Designing a minibinder against ribonuclease VapC

The target is ribonuclease VapC from Verrucomicrobiota: MAVNVALDTNAYSEFMRGESTRVQIVRSARRIFLPLIVLGELQAGFVAGNRESDNSANLQRFLNSARVSVLLPDEQTTHHYAQIHLQLRRQGLAIPTNDLWIAALTIQHGLILCTSDAHFKHIPQVPRC

The starting binder has 64 residues: MKKKYKEIYKILSPKQKKEFEFYMEAIELFEKEKKKGGSSKEIDKILELLRQKIILLAIEKDED

Predicted starting complex, target first:
């Protein structure tokens, strides 16, 4: 059964290192979504490192696949963001702002989030793989 | 390293398997050159690029 997945920054990096679980998820997925915020985090890491041109070329090849789309926030995203923000505040919890946007986009588009980040345990309505 | 390549190979289409085989032949050639000695910095860079080309075959699924 093919599903639509979103990748966080670490999941993309794990895929590019050939981590077998991530490779299997990426191969089997119907559609793969990179949130714009994840793209920004990846590019920031590339600029800070010593392999920027190679890493940028790899990301470009990844993005050129017909199965891959960049996911942009819109006004509907802000409503999901606000609900999650209130939910976490009521629990006395905070997560990084970028993770909150990723969660909002994942919920908005009915995706499964490919992540190992423990922060998403606090948002059980985000399905994870 | 060989285990993950075998797993990737199994999931590839016939067209992608030909590409994989080309990259693996190149990897084997450059690994032989590395074992002969001398500077390996440029060879290591080429090997890493070839390995990444193999991994990226997994995203290039043209038909469902």
């Amino acid at each position: 059964m093919a599903v639509n997945v979103a990748l966080d920054t670490n999941a993309y990096s794990e895929f590019m290192r050939g981590e077998s679980t991530r490779v299997q998820i990426v191969r089997s997925a119907r559609r793969i979504f990179l949130p714009l915020i994840v793209l920004g985090e990846l590019q920031a890491g590339f600029v800070a490192g010593n392999r920027e041109s190679d890493n940028s070329a790899n990301l470009q090849r990844f993005l050129n696949s017909a199965r891959v789309s960049v996911l942009l926030p819109d006004e509907q995203t802000t409503h999901h963001y606000a609900q999650i923000h209130l939910q976490l505040r009521r629990q006395g919890l905070a997560i990084p702002t970028n993770d909150l946007w990723i969660a909002a986009l994942t919920i908005q588009h009915g995706l499964i989030l490919c992540t190992s980040d423990a922060h998403f345990k606090h948002i059980p309505q985000v399905p994870r793989c | 390293m060989k285990k993950k390549y075998k797993e990737i190979y199994k999931i590839l289409s016939p067209k992608q398997k030909k590409e994989f085989e080309f990259y693996m032949e190149a990897i084997e050639l450059f690994e032989k050159e590395k074992k002969k000695g001398g500077s390996s910095k440029e060879i290591d860079k080429i090997l890493e690029l070839l390995r990444q080309k193999i991994i990226l075959l997994a995203i290039e699924k043209d038909e469902d």

The site on the target combines hydrophobic side chains (F15, M16, V23, V26, F62) with several arginines (R17, R27, R51, R61, R67). The binder meets it mainly through its third helix, with help from the other two. All structures and binding effects here are computed, and none is measured. Each mutant is compared with the template, the best design so far.

Q: What happens with K to M at position 53 and A to R at position 58, both in the binder's third helix?

A: The pair is predicted to be strongly deleterious, and no reliable complex emerges. In the template, K53 sits near the like charge of target R61, while A58 rests against target F15. Arginine may be too bulky there, though the two edits cannot be separated.

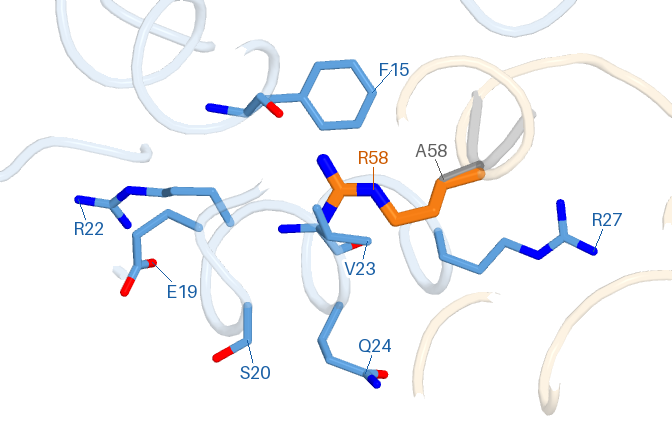
A to R at position 58, overlaid on the template's pose, with the old side chain gray, the new one orange and target residues including F15, V23 and R27 blue. Dashes in these pictures mark polar contacts in a single prediction; the text goes by what most predictions agree on, which may be fewer bonds.

Q: How do Q to N at position 52 and I to V at position 59 fare?

A: Together they are computed to be favorable, and this mutant becomes the template. N52 still touches target M16 and N58 but lacks glutamine's hydrogen bond to the latter. V59 keeps target V26 and F62, trading V68 for S65. Both side chains are one carbon smaller, but the contacts do not explain the gain.

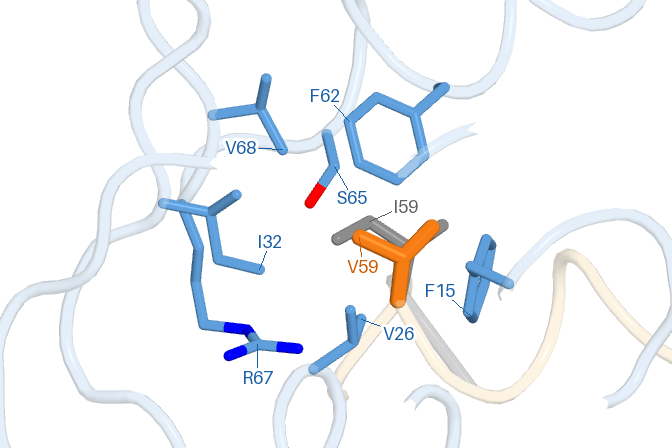
I to V at position 59, among target V26, F62, S65 and V68.

Q: What about V to G at position 59 with E to V at position 60?

A: This is predicted to be highly deleterious, leaving the binder without a dependable placement. Glycine removes the side chain that lay against target V26 and F62, and valine cannot replace the salt bridge from E60 to target R61. Either loss could matter.

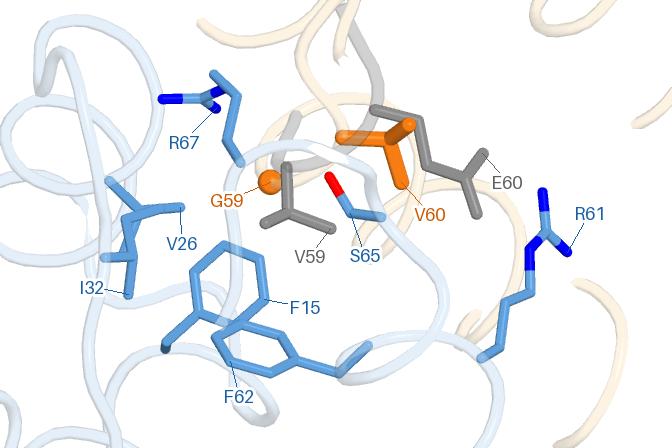
V to G at position 59 and E to V at position 60, overlaid on the template's pose near target V26, R61 and F62.

Q: What comes of I to A at position 55, L to F at position 56 and V to L at position 59?

A: The trio is predicted to be strongly beneficial, and all three edits enter the template. A55 keeps target F15 and M16 but gives up G18. F56 lies against target M16, N58 and R61, no longer F62, and L59 retains valine's hydrophobic partners. In the first helix, binder Y5 gains a hydrogen bond to the backbone of target G18. Redistributing bulk may let the binder seat better, but no single edit can take the credit.

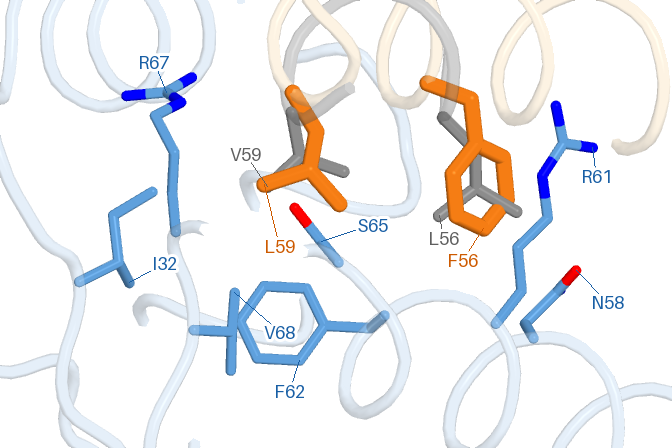
V to L at position 59 and L to F at position 56, with target N58, R61, F62 and R67.

Q: How does the template respond to E to L at position 7 and K to E at position 53?

A: The combination is computed to be unfavorable. L7 touches target Q24 as glutamate did, and E53 forms a salt bridge with target R61 where lysine had no lasting partner. However, binder L59 loses target V26 and binder I54 loses target V23. An exposed charge pair may be poor compensation for hydrophobic packing.

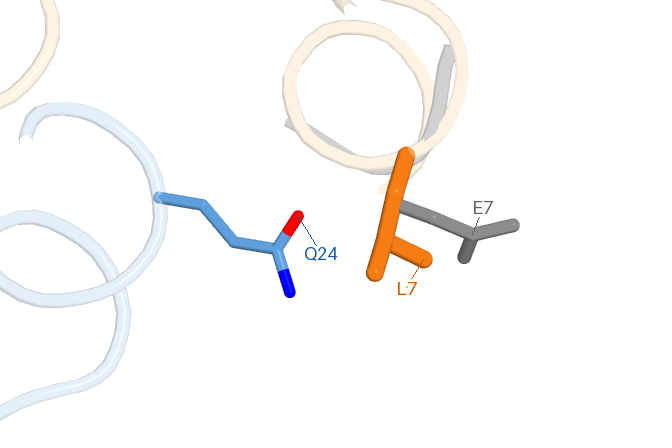
E to L at position 7, beside target Q24.

Q: And E to L at position 7 with E to K at position 25 and K to L at position 61?

A: This mutant is predicted to be deleterious. L7 makes a backbone hydrogen bond to target Q24, and position 25 stays off the interface. L61 still lies against target R27 and R67, without lysine's like charge beside R67. These contacts offer no clear reason for the decline.

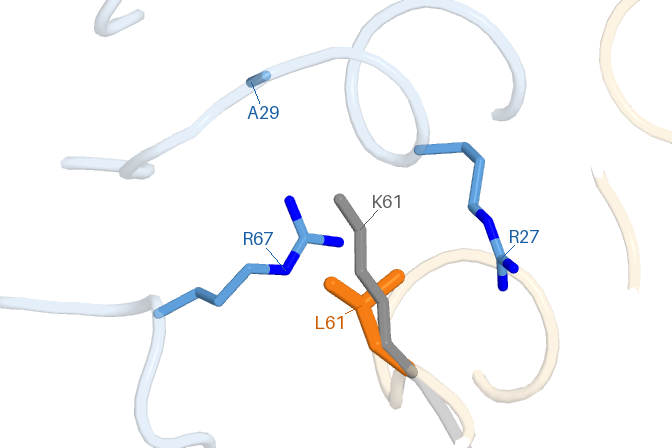
K to L at position 61, with target R27, A29 and R67.

Q: What follows from R to Q at position 51 and K to E at position 53?

A: The result is computed to be very unfavorable. Q51 keeps arginine's contact with target R17, and E53 pairs with target R61. The first helix rearranges, however: binder Y5 loses target G18 and S20, and binder I8 leaves target R27 for S20. That shift may outweigh the better charge match.

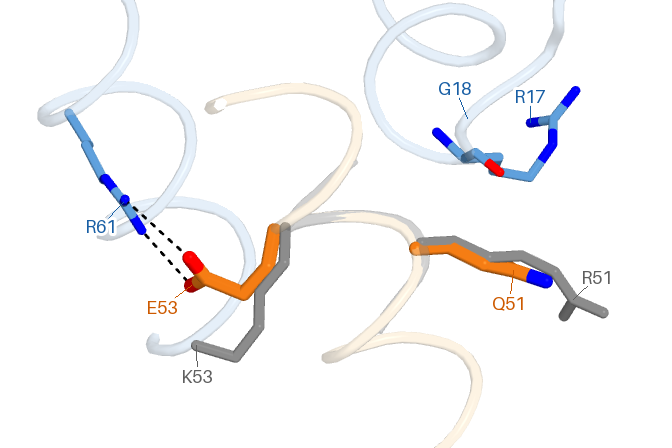
R to Q at position 51 and K to E at position 53, with target R17, G18 and R61.

Q: How do E to D at position 7, E to V at position 48 and A to L at position 55 perform?

A: They are predicted to be strongly deleterious. D7 moves from target Q24 to a hydrogen bond with S20, and V48 forfeits the salt bridge to target R51. L55, though larger than alanine, keeps only target M16 and loses F15. Binder Y5 also loses its hold. Crowding at position 55 and the missing charge pair are both plausible causes.

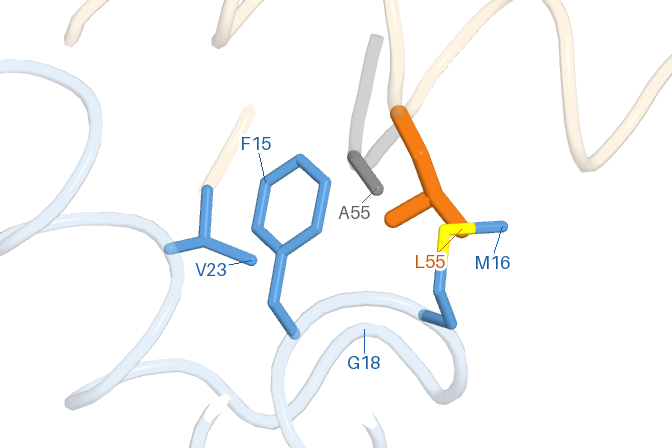
A to L at position 55, with target F15, M16, G18 and V23.

Q: What if R to Q at position 51 is paired with K to L at position 61?

A: The pairing is computed to be unfavorable. Q51 still meets target R17, and L61 still meets target R27 and R67, but binder Y5 lets go of target G18 and S20. Both mutants carrying Q51 show this shift, suggesting that the position influences how the first helix sits.

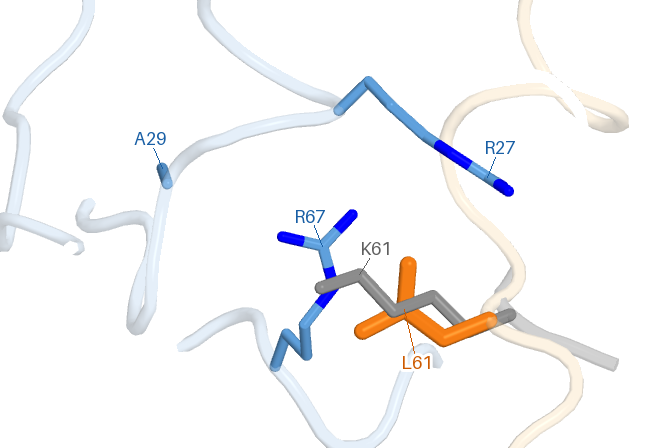
K to L at position 61, near target R27 and R67.

Q: What is the effect of K to R at position 4 and L to I at position 59?

A: These conservative edits are predicted to be highly deleterious. R4 touches target S20 as lysine did. I59 reaches further, adding target F15, I32 and V68, while its backbone hydrogen bond switches from target R67 to S65. Binder R51 loses target R17. Isoleucine's branching close to the backbone may alter the seating, although R4 could share the blame.

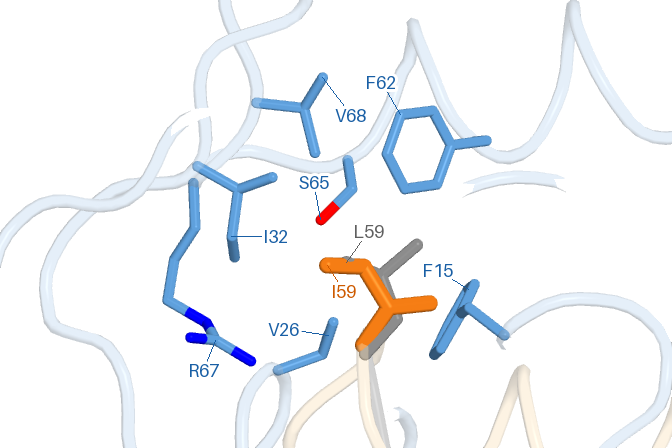
L to I at position 59, among target F15, V26, I32, F62 and V68.

Q: How about Y to F at position 5 and A to G at position 55?

A: A strongly deleterious effect is predicted. F5 stays against target S20 but, lacking the hydroxyl, makes no hydrogen bond to the backbone of target G18. G55 only grazes target F15 and no longer packs against M16. Glycine also tends to destabilize helices, so both edits may contribute.

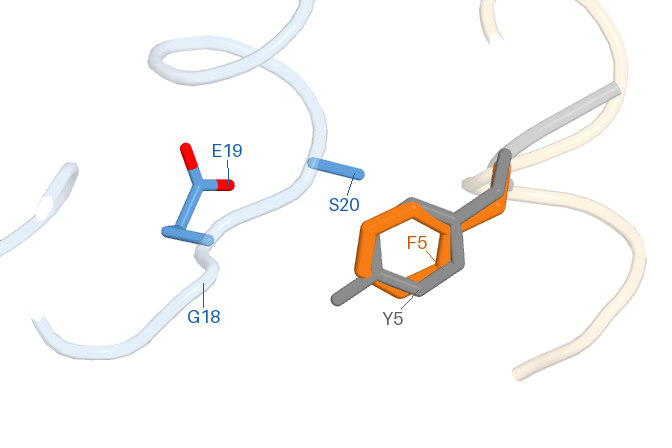
Y to F at position 5, with target G18, E19 and S20.

Q: Where do I to N at position 8 and A to V at position 58 lead?

A: They are computed to be very unfavorable, with no trustworthy bound arrangement. In the template, I8 and A58 both rest on target V23 and R27. Asparagine puts a polar group into this cluster and valine adds bulk. Both enlargements of A58 accompany a loss of the modelled pose, hinting at limited room, though neither is tested alone.

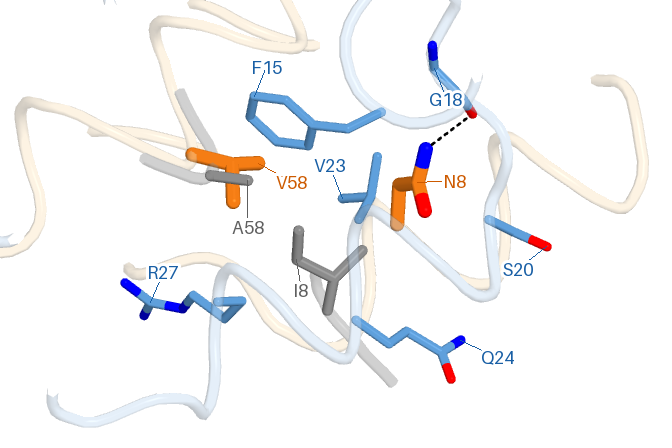
A to V at position 58 and I to N at position 8, with target F15, V23 and R27.

Q: What do I to L at position 46 and R to L at position 51 do?

A: They are predicted to be neutral, and the template is unchanged. Position 46 has no persistent target partner either way, and L51 only brushes target R17, where arginine packed. Backbone hydrogen bonds to target R27 appear while binder N52 loses its bond to target N58, perhaps balancing out. Arginine itself seems dispensable at position 51.

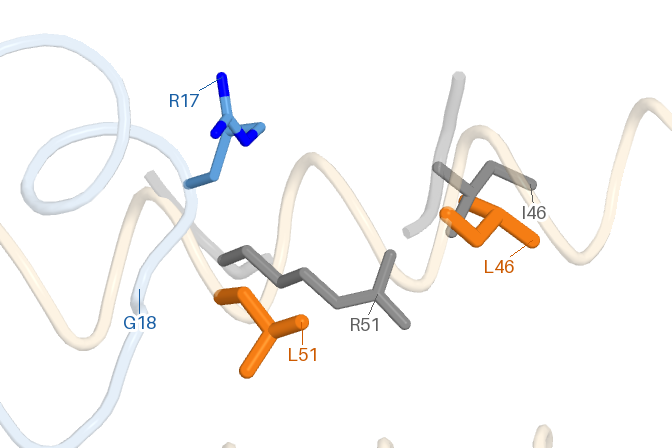
R to L at position 51 and I to L at position 46, with target R17 and G18.

Q: What results from E to M at position 48 and L to R at position 59?

A: The mutant is predicted to be severely deleterious, and the binder finds no well-defined position. Methionine cannot keep the salt bridge to target R51. Arginine brings a charge to the spot where leucine met target V26 and F62, close to target R67, which is probably a poor chemical match.

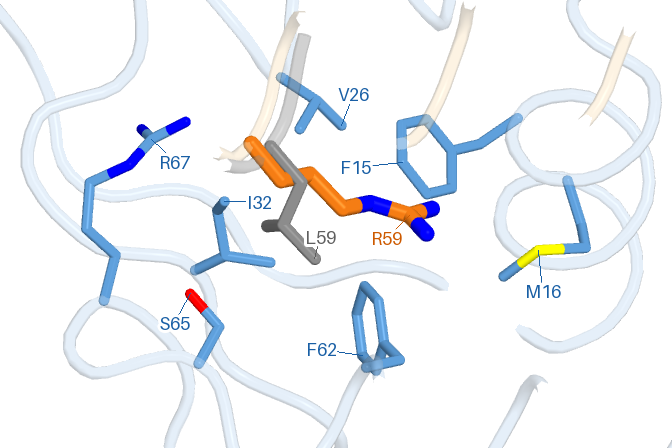
L to R at position 59, overlaid on the template's pose among target V26, F62 and R67.

Q: How does E to L at position 7 fare alongside E to L at position 33?

A: The pair is predicted to be beneficial, and both edits join the template. L7 has only a faint contact with target Q24, and position 33, in the second helix, has no steady one before or after. Binder Y5 gains target V23 as binder I54 loses it. The contacts explain little, and since L7 also appears in two less favorable mutants, it cannot be credited alone.

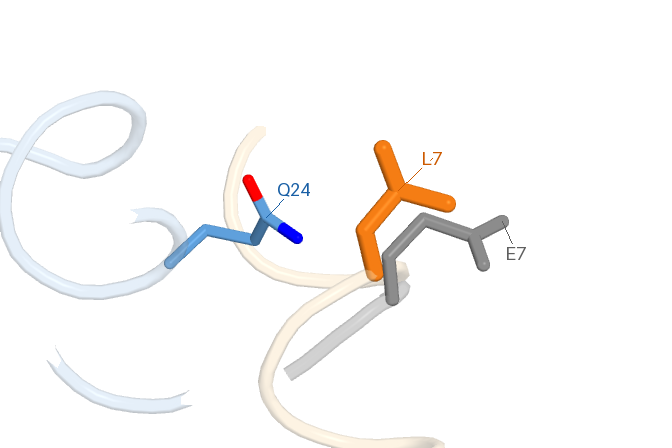
E to L at position 7, next to target Q24.

Q: What about K to Y at position 45, R to Q at position 51 and K to E at position 53?

A: This set is computed to be very unfavorable. Y45 replaces a salt bridge to target D54 with a hydrogen bond and packs against target R51. Q51 scarcely reaches target R17, while E53 pairs with target R61. As in the other Q51 mutants, binder Y5 loses target G18 and S20, which may be part of the cost.

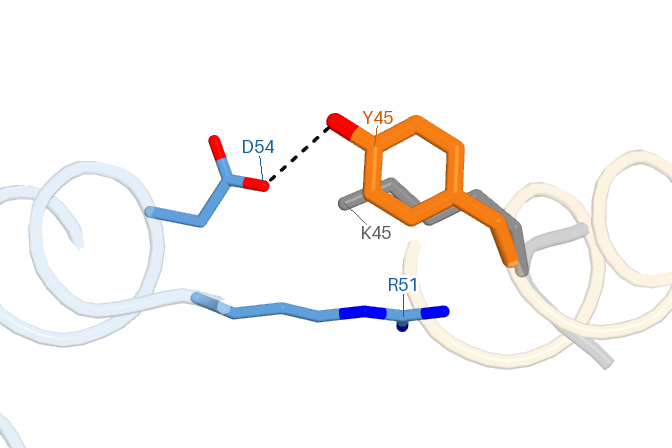
K to Y at position 45, with target R51 and D54.

Q: What happens with I to F at position 11, Q to F at position 16 and L56's replacement changed again, F to H at position 56?

A: The edits are predicted to be strongly deleterious, and no credible complex forms. In the template, I11 packs against target R27 and Q16 hydrogen-bonds to it. Two phenylalanines may crowd that arginine, and neither side chain can supply the bond. Histidine also offers target M16 a smaller, more polar ring. Their separate effects are unknown.

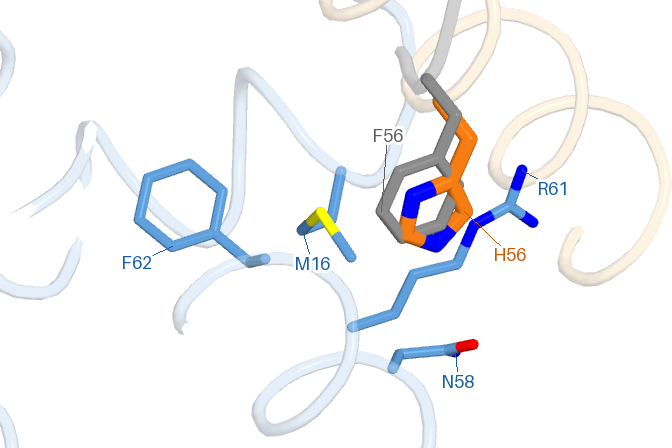
F to H at position 56, with target M16, N58, R61 and F62.

The best design carries L7, L33, N52, A55, F56 and L59, and is predicted to be far more favorable than the start: MKKKYKLIYKILSPKQKKEFEFYMEAIELFEKLKKKGGSSKEIDKILELLRNKIAFLALEKDED

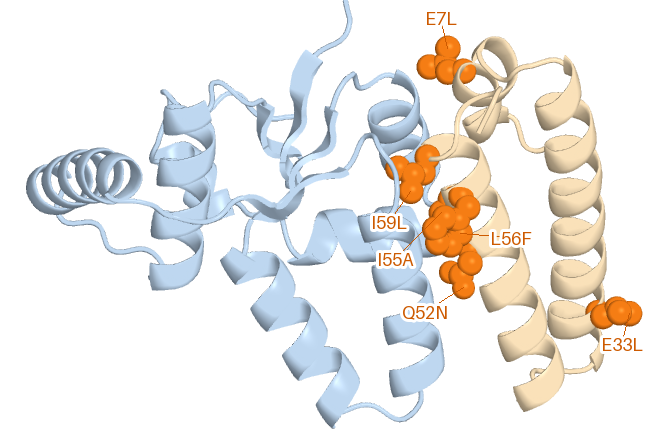
The final complex, with the target pale blue, the binder pale orange and side chains that differ from the start as orange spheres.

What does this target want? With the caution that edits always come in groups, the predictions favor a hydrophobic face on the binder's third helix: alanine at 55 against target F15 and M16, phenylalanine at 56 against target M16 and R61, alanine at 58 beside target V23, and leucine at 59 against target V26 and F62.

Around that face, they favor keeping binder I8, I11 and Q16 at target R27, and a tyrosine at 5 to bond with the backbone of target G18. Binder N52 supplies hydrogen bonds to target M16 and N58, while binder K45, E48 and E60 pair with target D54, R51 and R61, respectively.

The predictions argue against enlarging position 58, glycine at 55 or 59, a charge at 59, and glutamine at 51. They also give no support to glutamate at 53, which forms its salt bridge every time yet appears only in unfavorable mutants.